Designing an antibody Fv against a DUF3553 domain-containing protein from Phyllobacterium

Target sequence (residues cited without a prefix): MEQPDLVSKYRASLKQGDAVKILTREPSENIPDSSDWKQAKVVSSSEQALTVIYVDGGQEVIPWNSGRICTSITS

Starting Fv (heavy chain H: and light chain L:, each numbered sequentially): VH: QVQLVQSGAEVKKPGASVKVSCKASGYTFTKYSIHWVRQAPGQGLEYMGWIALNRDITNYAQKFQGRVTMTRDTSISTVYMEVRRLRSDDTAVYYCATITSDSSVWGQGTLVTVSS VL: DIVMTQSPSSLSASVGDRVTITCRASQNINKDLHWYQHEPGKAPKLLIYAASNLAGGVTSRFSGSGSGTDFTLTISTLQPEDFATYYCLQYWSDSLTFGGGTKVDIK

Predicted complex (target, then binder):
Amino acid sequence: MEQPDLVSKYRASLKQGDAVKILTREPSENIPDSSDWKQAKVVSSSEQALTVIYVDGGQEVIPWNSGRICTSITS
Amino acid sequence: QVQLVQSGAEVKKPGASVKVSCKASGYTFTKYSIHWVRQAPGQGLEYMGWIALNRDITNYAQKFQGRVTMTRDTSISTVYMEVRRLRSDDTAVYYCATITSDSSVWGQGTLVTVSS
Amino acid sequence: DIVMTQSPSSLSASVGDRVTITCRASQNINKDLHWYQHEPGKAPKLLIYAASNLAGGVTSRFSGSGSGTDFTLTISTLQPEDFATYYCLQYWSDSLTFGGGTKVDIK
């Protein structure tokens, strides 16, 4: 687990309506670039998963361990 | 199929507020966000923001942050868009719309005229 | 906000002409782009979604291409009902933005 303290702090900081970025494809050996990350809004956050809503009203539940949630808190 | 019906035209004085309603109907209503777009006379389409229908989540375009409020009443499938501290350059036709990756549905538009 | 630069702002054309309109995004928006036709007194009409897919009920004279930052709408054989203003719209970000529009007038 790389930097679990920083990820835990990020997870704890999220509130409904906050902007987040979600990988639009399955994680792979290829490092994602900016075109792979789509904006969404936080609906709710738990220890296990993040629920997001997209601009069209669609919602998705995304596990924190999926590799699909951008946690680039150092960028 | 979602259908969007907007409230009627309004005439307001500078400094007043206007509240436009958008009533949605159709069995897929609860999963959409409602977007607001306006067009001033002789101008292009201008995006204002969106509101989720099943959550208390909004996003306002930067230009309108602080002057626009979007609210919803899910019991009557209606959203409202309010513009405060109106100026003459807020004169426009205001549209509500659903916008998804592969479709859009638009209301008929509401003319708001701001004049002294 | 993502700036959508649309060109030309206007053009004059005759029935039967091939018309090409471009839209450039200030950052990569993948294929999250709509093309709209807008006539005075009517709501905007969706023509193309995901940059290149024809919306339901839209004539195949319309086509779209592009990905990333550069996008094109083409009308293969202009018809009288095609004289309107055309807009691109990006829906990649939470704050959607339109291009400035392209008015297509009768020559």

Structures and outcomes alike are computed rather than measured, with each effect judged by comparing predicted interfaces.

1. What does H:N59Y in CDR-H2 do to the starting design, which serves as the template until a mutation improves on it? It is predicted to diminish binding sharply. The asparagine hydrogen-bonds to and rests against K41, on a strand of the target. With tyrosine there is no reliable pose to inspect, but the ring may be too bulky to preserve that close polar fit.

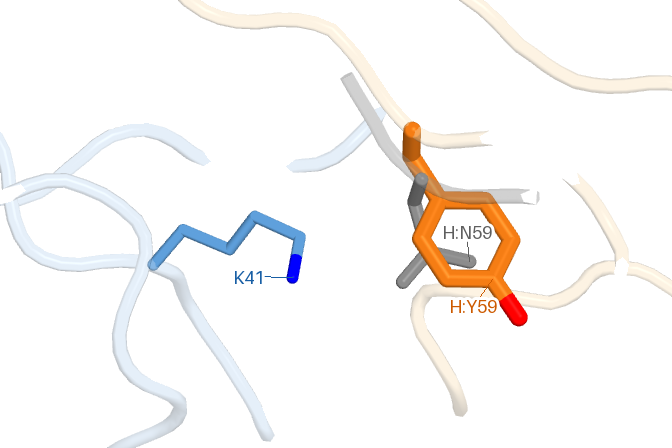
H:N59Y beside K41, with the old side chain in gray, the new one in orange and the target's residues in blue. Throughout, dashed lines are the polar contacts of just the one model drawn; only those that persist from model to model count as bonds in the text.

2. How does H:Y32H in CDR-H1 compare with the template? Predicted binding is essentially unchanged, and the template stays. Tyrosine only grazes the target's D56 and G57, and histidine does the same. Exchanging one ring for another probably matters little at the rim of the interface.

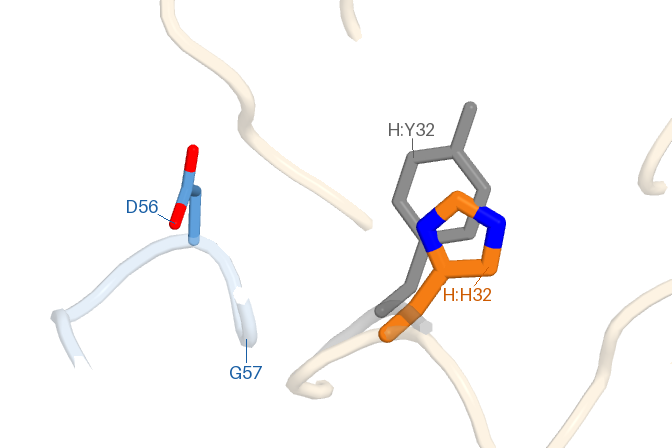
H:Y32H with the target's D56 and G57.

3. What follows from L:Y91D in CDR-L3? The mutation is predicted to diminish binding and is dropped. The tyrosine hydrogen-bonds to K38 through its backbone, which aspartate could in principle also do, yet the mutant's pose is uncertain. The contacts leave the loss unexplained, though the ring may help hold the loop in shape.

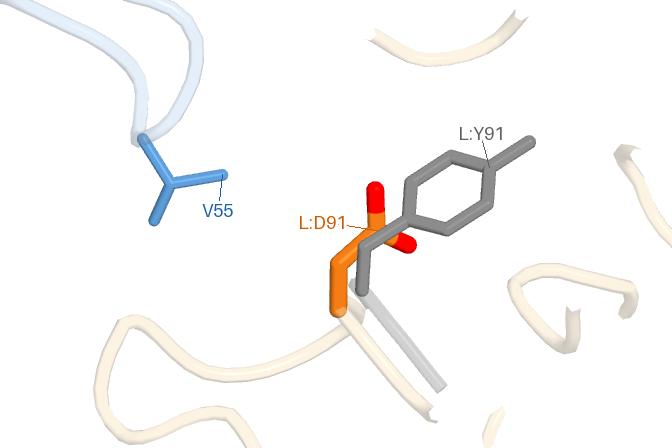
L:Y91D with the target's V55.

4. What is the effect of H:D56N in CDR-H2? Binding is expected to stay about level, so the aspartate remains. Its backbone hydrogen-bonds to Q16 in a target loop, whereas asparagine makes only glancing contact there. Neither that bond nor the negative charge appears to count for much.

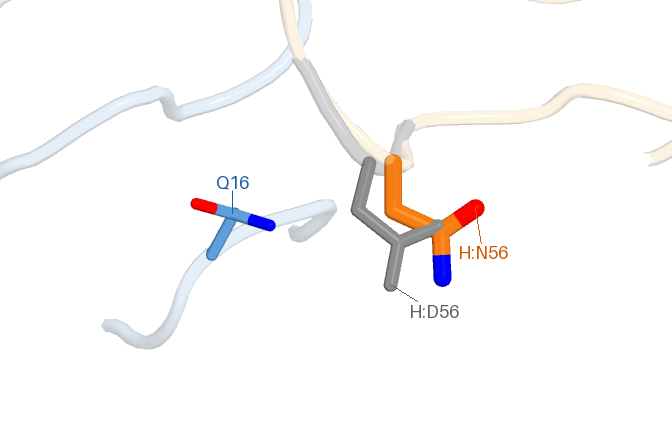
H:D56N near the target's Q16.

5. How does the design fare with H:I57V in CDR-H2? A large drop in binding is predicted, and the mutation is discarded. Isoleucine nestles against Q16, K41, V43 and I53, a patch offering both hydrophobic side chains and the carbon stems of polar ones. Valine yields no dependable pose. It is just one carbon smaller, which suggests that the patch needs the full reach of isoleucine.

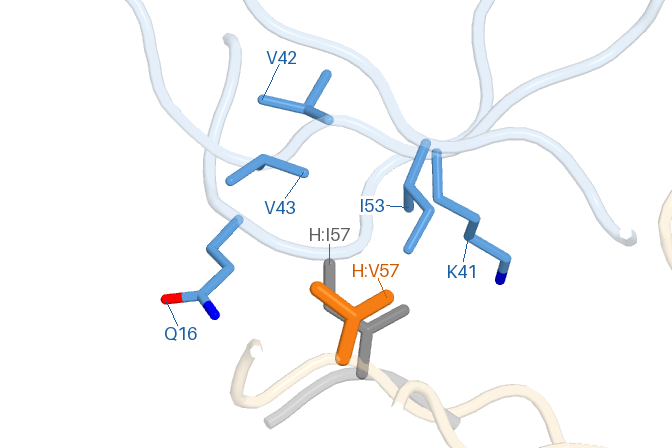
H:I57V among the target's Q16, K41, V42, V43 and I53.

6. What happens with L:D32N in CDR-L1? Predicted binding hardly moves, and the template is retained. Aspartate forms a salt bridge with K38, while the neutral asparagine merely brushes it. The bridge seems to add little, perhaps because pairing charges near the surface gains about as much as it costs to strip away their water.

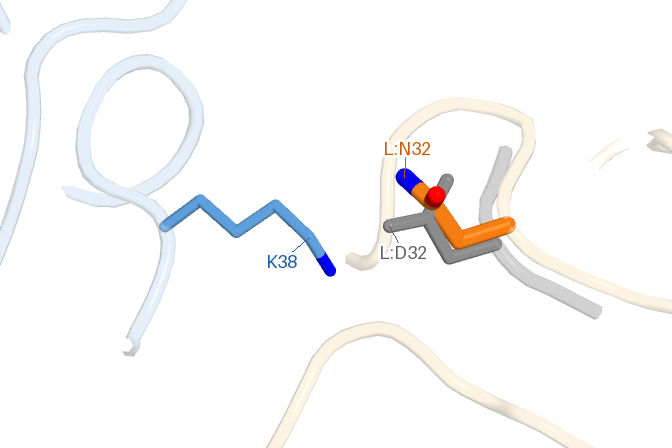
L:D32N beside the target's K38.

7. What does H:R55V in CDR-H2 bring? It is predicted to boost binding, and this design becomes the template. Arginine lies against V43 and hydrogen-bonds to Q59. Valine gives up that bond but keeps the V43 contact and adds one with Q16, while the nearby H:I57 now also reaches G17. A compact nonpolar side chain plausibly suits this patch better than a long, flexible, charged one.

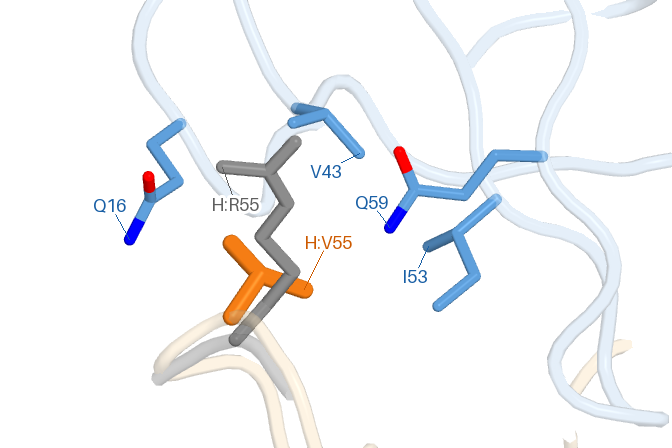
H:R55V with the target's Q16, V43, I53 and Q59.

8. How does H:S101K in CDR-H3 affect the template, which now carries H:R55V? The prediction is for no real change, so serine stays. It has no consistent contact with the target, and lysine only skims the target's D56. Although their charges are opposite, no salt bridge appears, so the position may be too peripheral to exploit that acid.

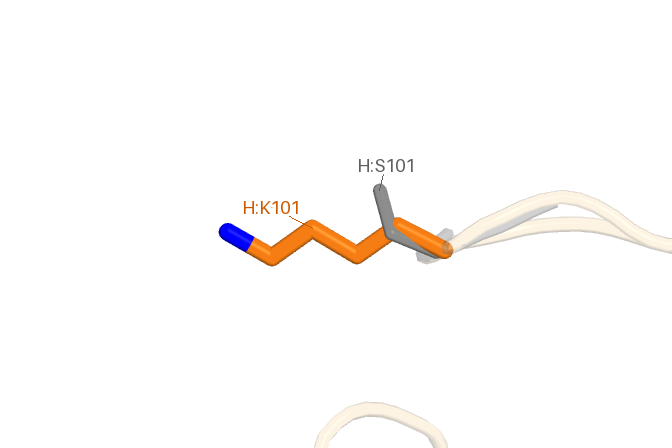
H:S101K, with no target residue close enough to be drawn.

9. What comes of H:I57L in CDR-H2? This mutation is predicted to diminish binding and is set aside. Isoleucine contacts Q16, G17, K41, V43 and I53, but leucine keeps only Q16. H:N54 gains a hydrogen bond to the G57 backbone and further contact with Q59, while L:W92 loses its backbone bond to K38 and L:D94 its contact with V55. Leucine matches isoleucine in size and valine matches it in branching, so the patch seems to require both features together.

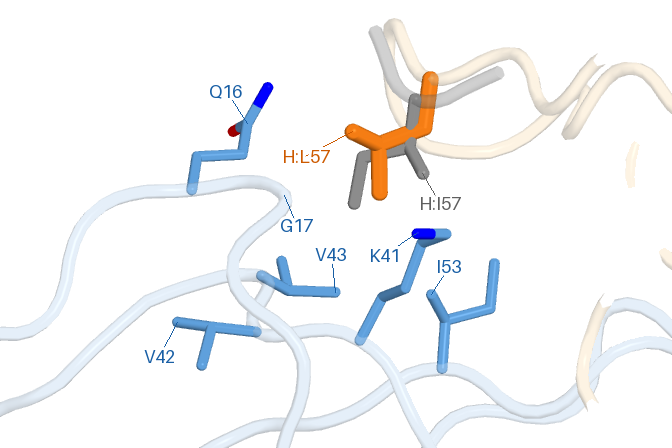
H:I57L among the target's Q16, G17, K41, V42, V43 and I53.

10. Where does H:D56P in CDR-H2 leave the design? Its predicted binding is on a par with the template's, and it is not carried forward. Proline rests against Q16 in place of the backbone hydrogen bond, and L:D94 loses touch with V55. As with asparagine, the position appears tolerant, here even of a ring that constrains the backbone.

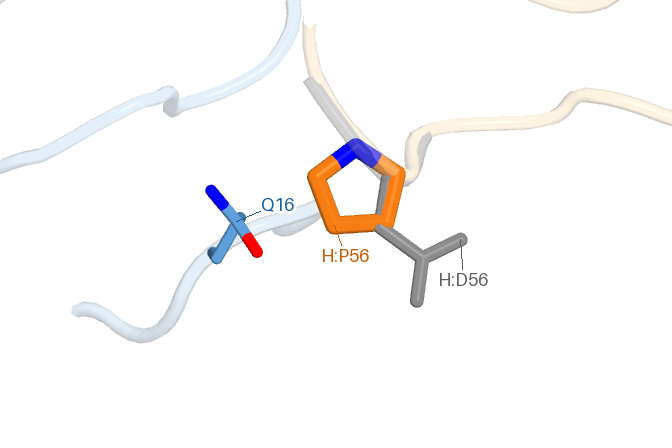
H:D56P beside the target's Q16.

11. What is the result of L:S93M in CDR-L3? Binding is predicted to diminish, so the template is kept. Serine sits just within reach of Q39 and V55, and methionine makes fuller contact with Q39. However, its neighbors lose backbone hydrogen bonds, L:W92 to K38 and L:D94 to Q39. The larger side chain probably nudges the loop away from the target strand, costing more than the added contact is worth.

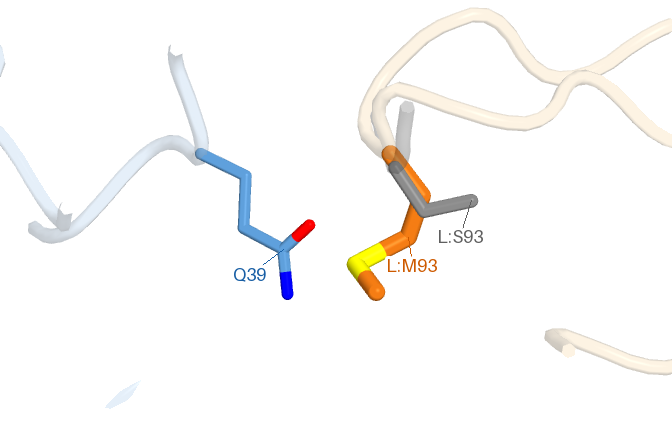
L:S93M next to the target's Q39.

12. How does H:S33N in CDR-H1 turn out? The model predicts a boost in binding, and the mutation joins H:R55V in the template. Serine hydrogen-bonds to the backbone of V55 and G57, and it both touches the target's D56 and pairs with it backbone to backbone. Asparagine instead bonds to the backbone of Y54 and V55 while lying against D56 and G57. Its longer amide, able to both donate and accept hydrogen bonds, may better match the exposed backbone of this turn.

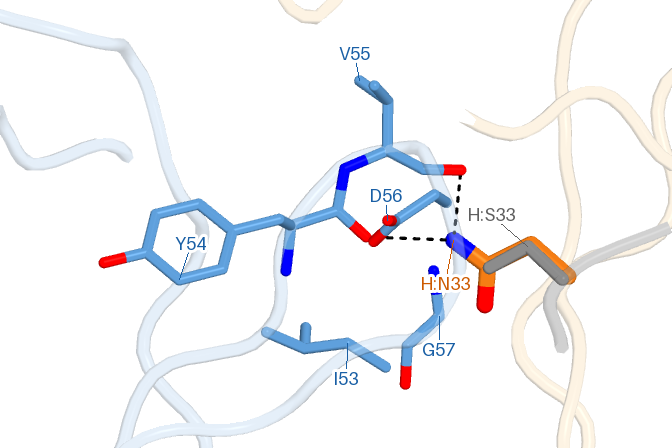
H:S33N with the target's I53, Y54, V55, D56 and G57.

13. What does H:W50Y in CDR-H2 do to this template? It is predicted to diminish binding, and tryptophan is retained. The broad indole covers both K41 and V55, whereas tyrosine reaches only V55. L:D94 also loses its packing against Q39, K41 and V55. The larger ring likely fills the space between lysine and valine and helps seat the adjacent light-chain loop.

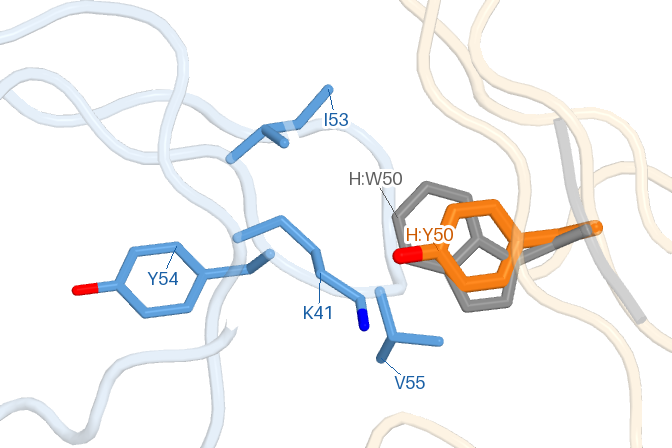
H:W50Y with the target's K41, I53, Y54 and V55.

14. How does L:L96F in CDR-L3 measure up? Predicted binding falls steeply, and the template stands. Both side chains contact V55, and the mutant even gains a salt bridge from L:D94 to K41. Yet L:Y91 and L:W92 lose their backbone bonds to K38, and H:T100 no longer rests on the target's D56. The rigid ring probably crowds V55 and shifts the target against both chains.

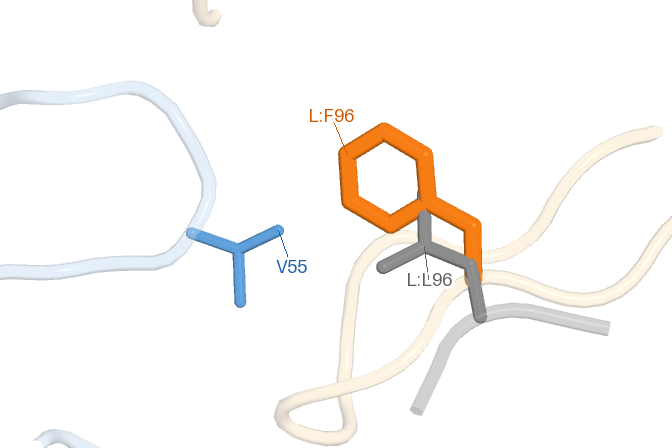
L:L96F against the target's V55.

15. What difference does H:D56E in CDR-H2 make? Next to none is predicted, and the mutation is not adopted. Glutamate only skirts Q16, without the backbone hydrogen bond, and L:D94 loses its contact with K41. Aspartate, asparagine, proline and glutamate all fare alike, suggesting that this side chain contributes little.

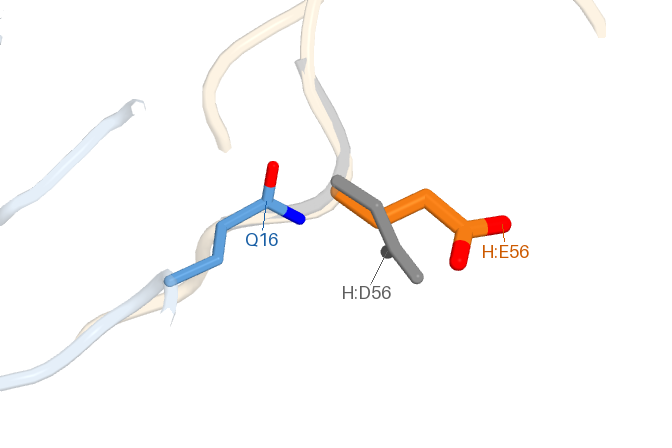
H:D56E near the target's Q16.

The best design is the template from round 12, carrying H:S33N + H:R55V. It is predicted to bind far better than the starting design, although its modelled interface is only moderately certain.

Final sequence: VH: QVQLVQSGAEVKKPGASVKVSCKASGYTFTKYNIHWVRQAPGQGLEYMGWIALNVDITNYAQKFQGRVTMTRDTSISTVYMEVRRLRSDDTAVYYCATITSDSSVWGQGTLVTVSS VL: DIVMTQSPSSLSASVGDRVTITCRASQNINKDLHWYQHEPGKAPKLLIYAASNLAGGVTSRFSGSGSGTDFTLTISTLQPEDFATYYCLQYWSDSLTFGGGTKVDIK

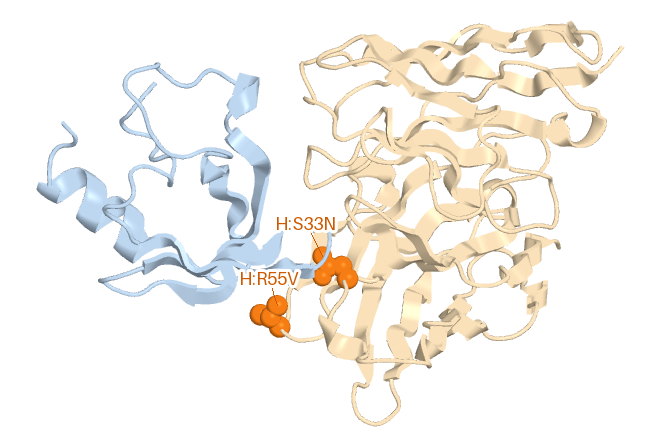
The whole final complex, with the target in pale blue, the binder in pale orange and the side chains of H:S33N + H:R55V as orange spheres.

What does this target want from a binder? Around V55 and K41, the predictions favor a close fit: tryptophan at H:50 to span both, leucine at L:96 against V55, and asparagine at H:59 to bond with K41. Asparagine is also preferred at H:33, where it bonds to the backbone of Y54 and V55. The patch around Q16 and V43 favors branched nonpolar side chains, with valine at H:55 and specifically isoleucine at H:57.

In CDR-L3, the predictions favor keeping the backbone hydrogen bonds from L:Y91, L:W92 and L:D94 to K38 and Q39, with tyrosine retained at L:91 and a small serine at L:93. The substitutions tried at H:32, H:56, H:101 and L:32 make little difference, even when they add or remove a charge. The changes to avoid are extra bulk at H:59, L:93 or L:96, a smaller ring at H:50, an acid at L:91, and a shorter or differently branched side chain at H:57.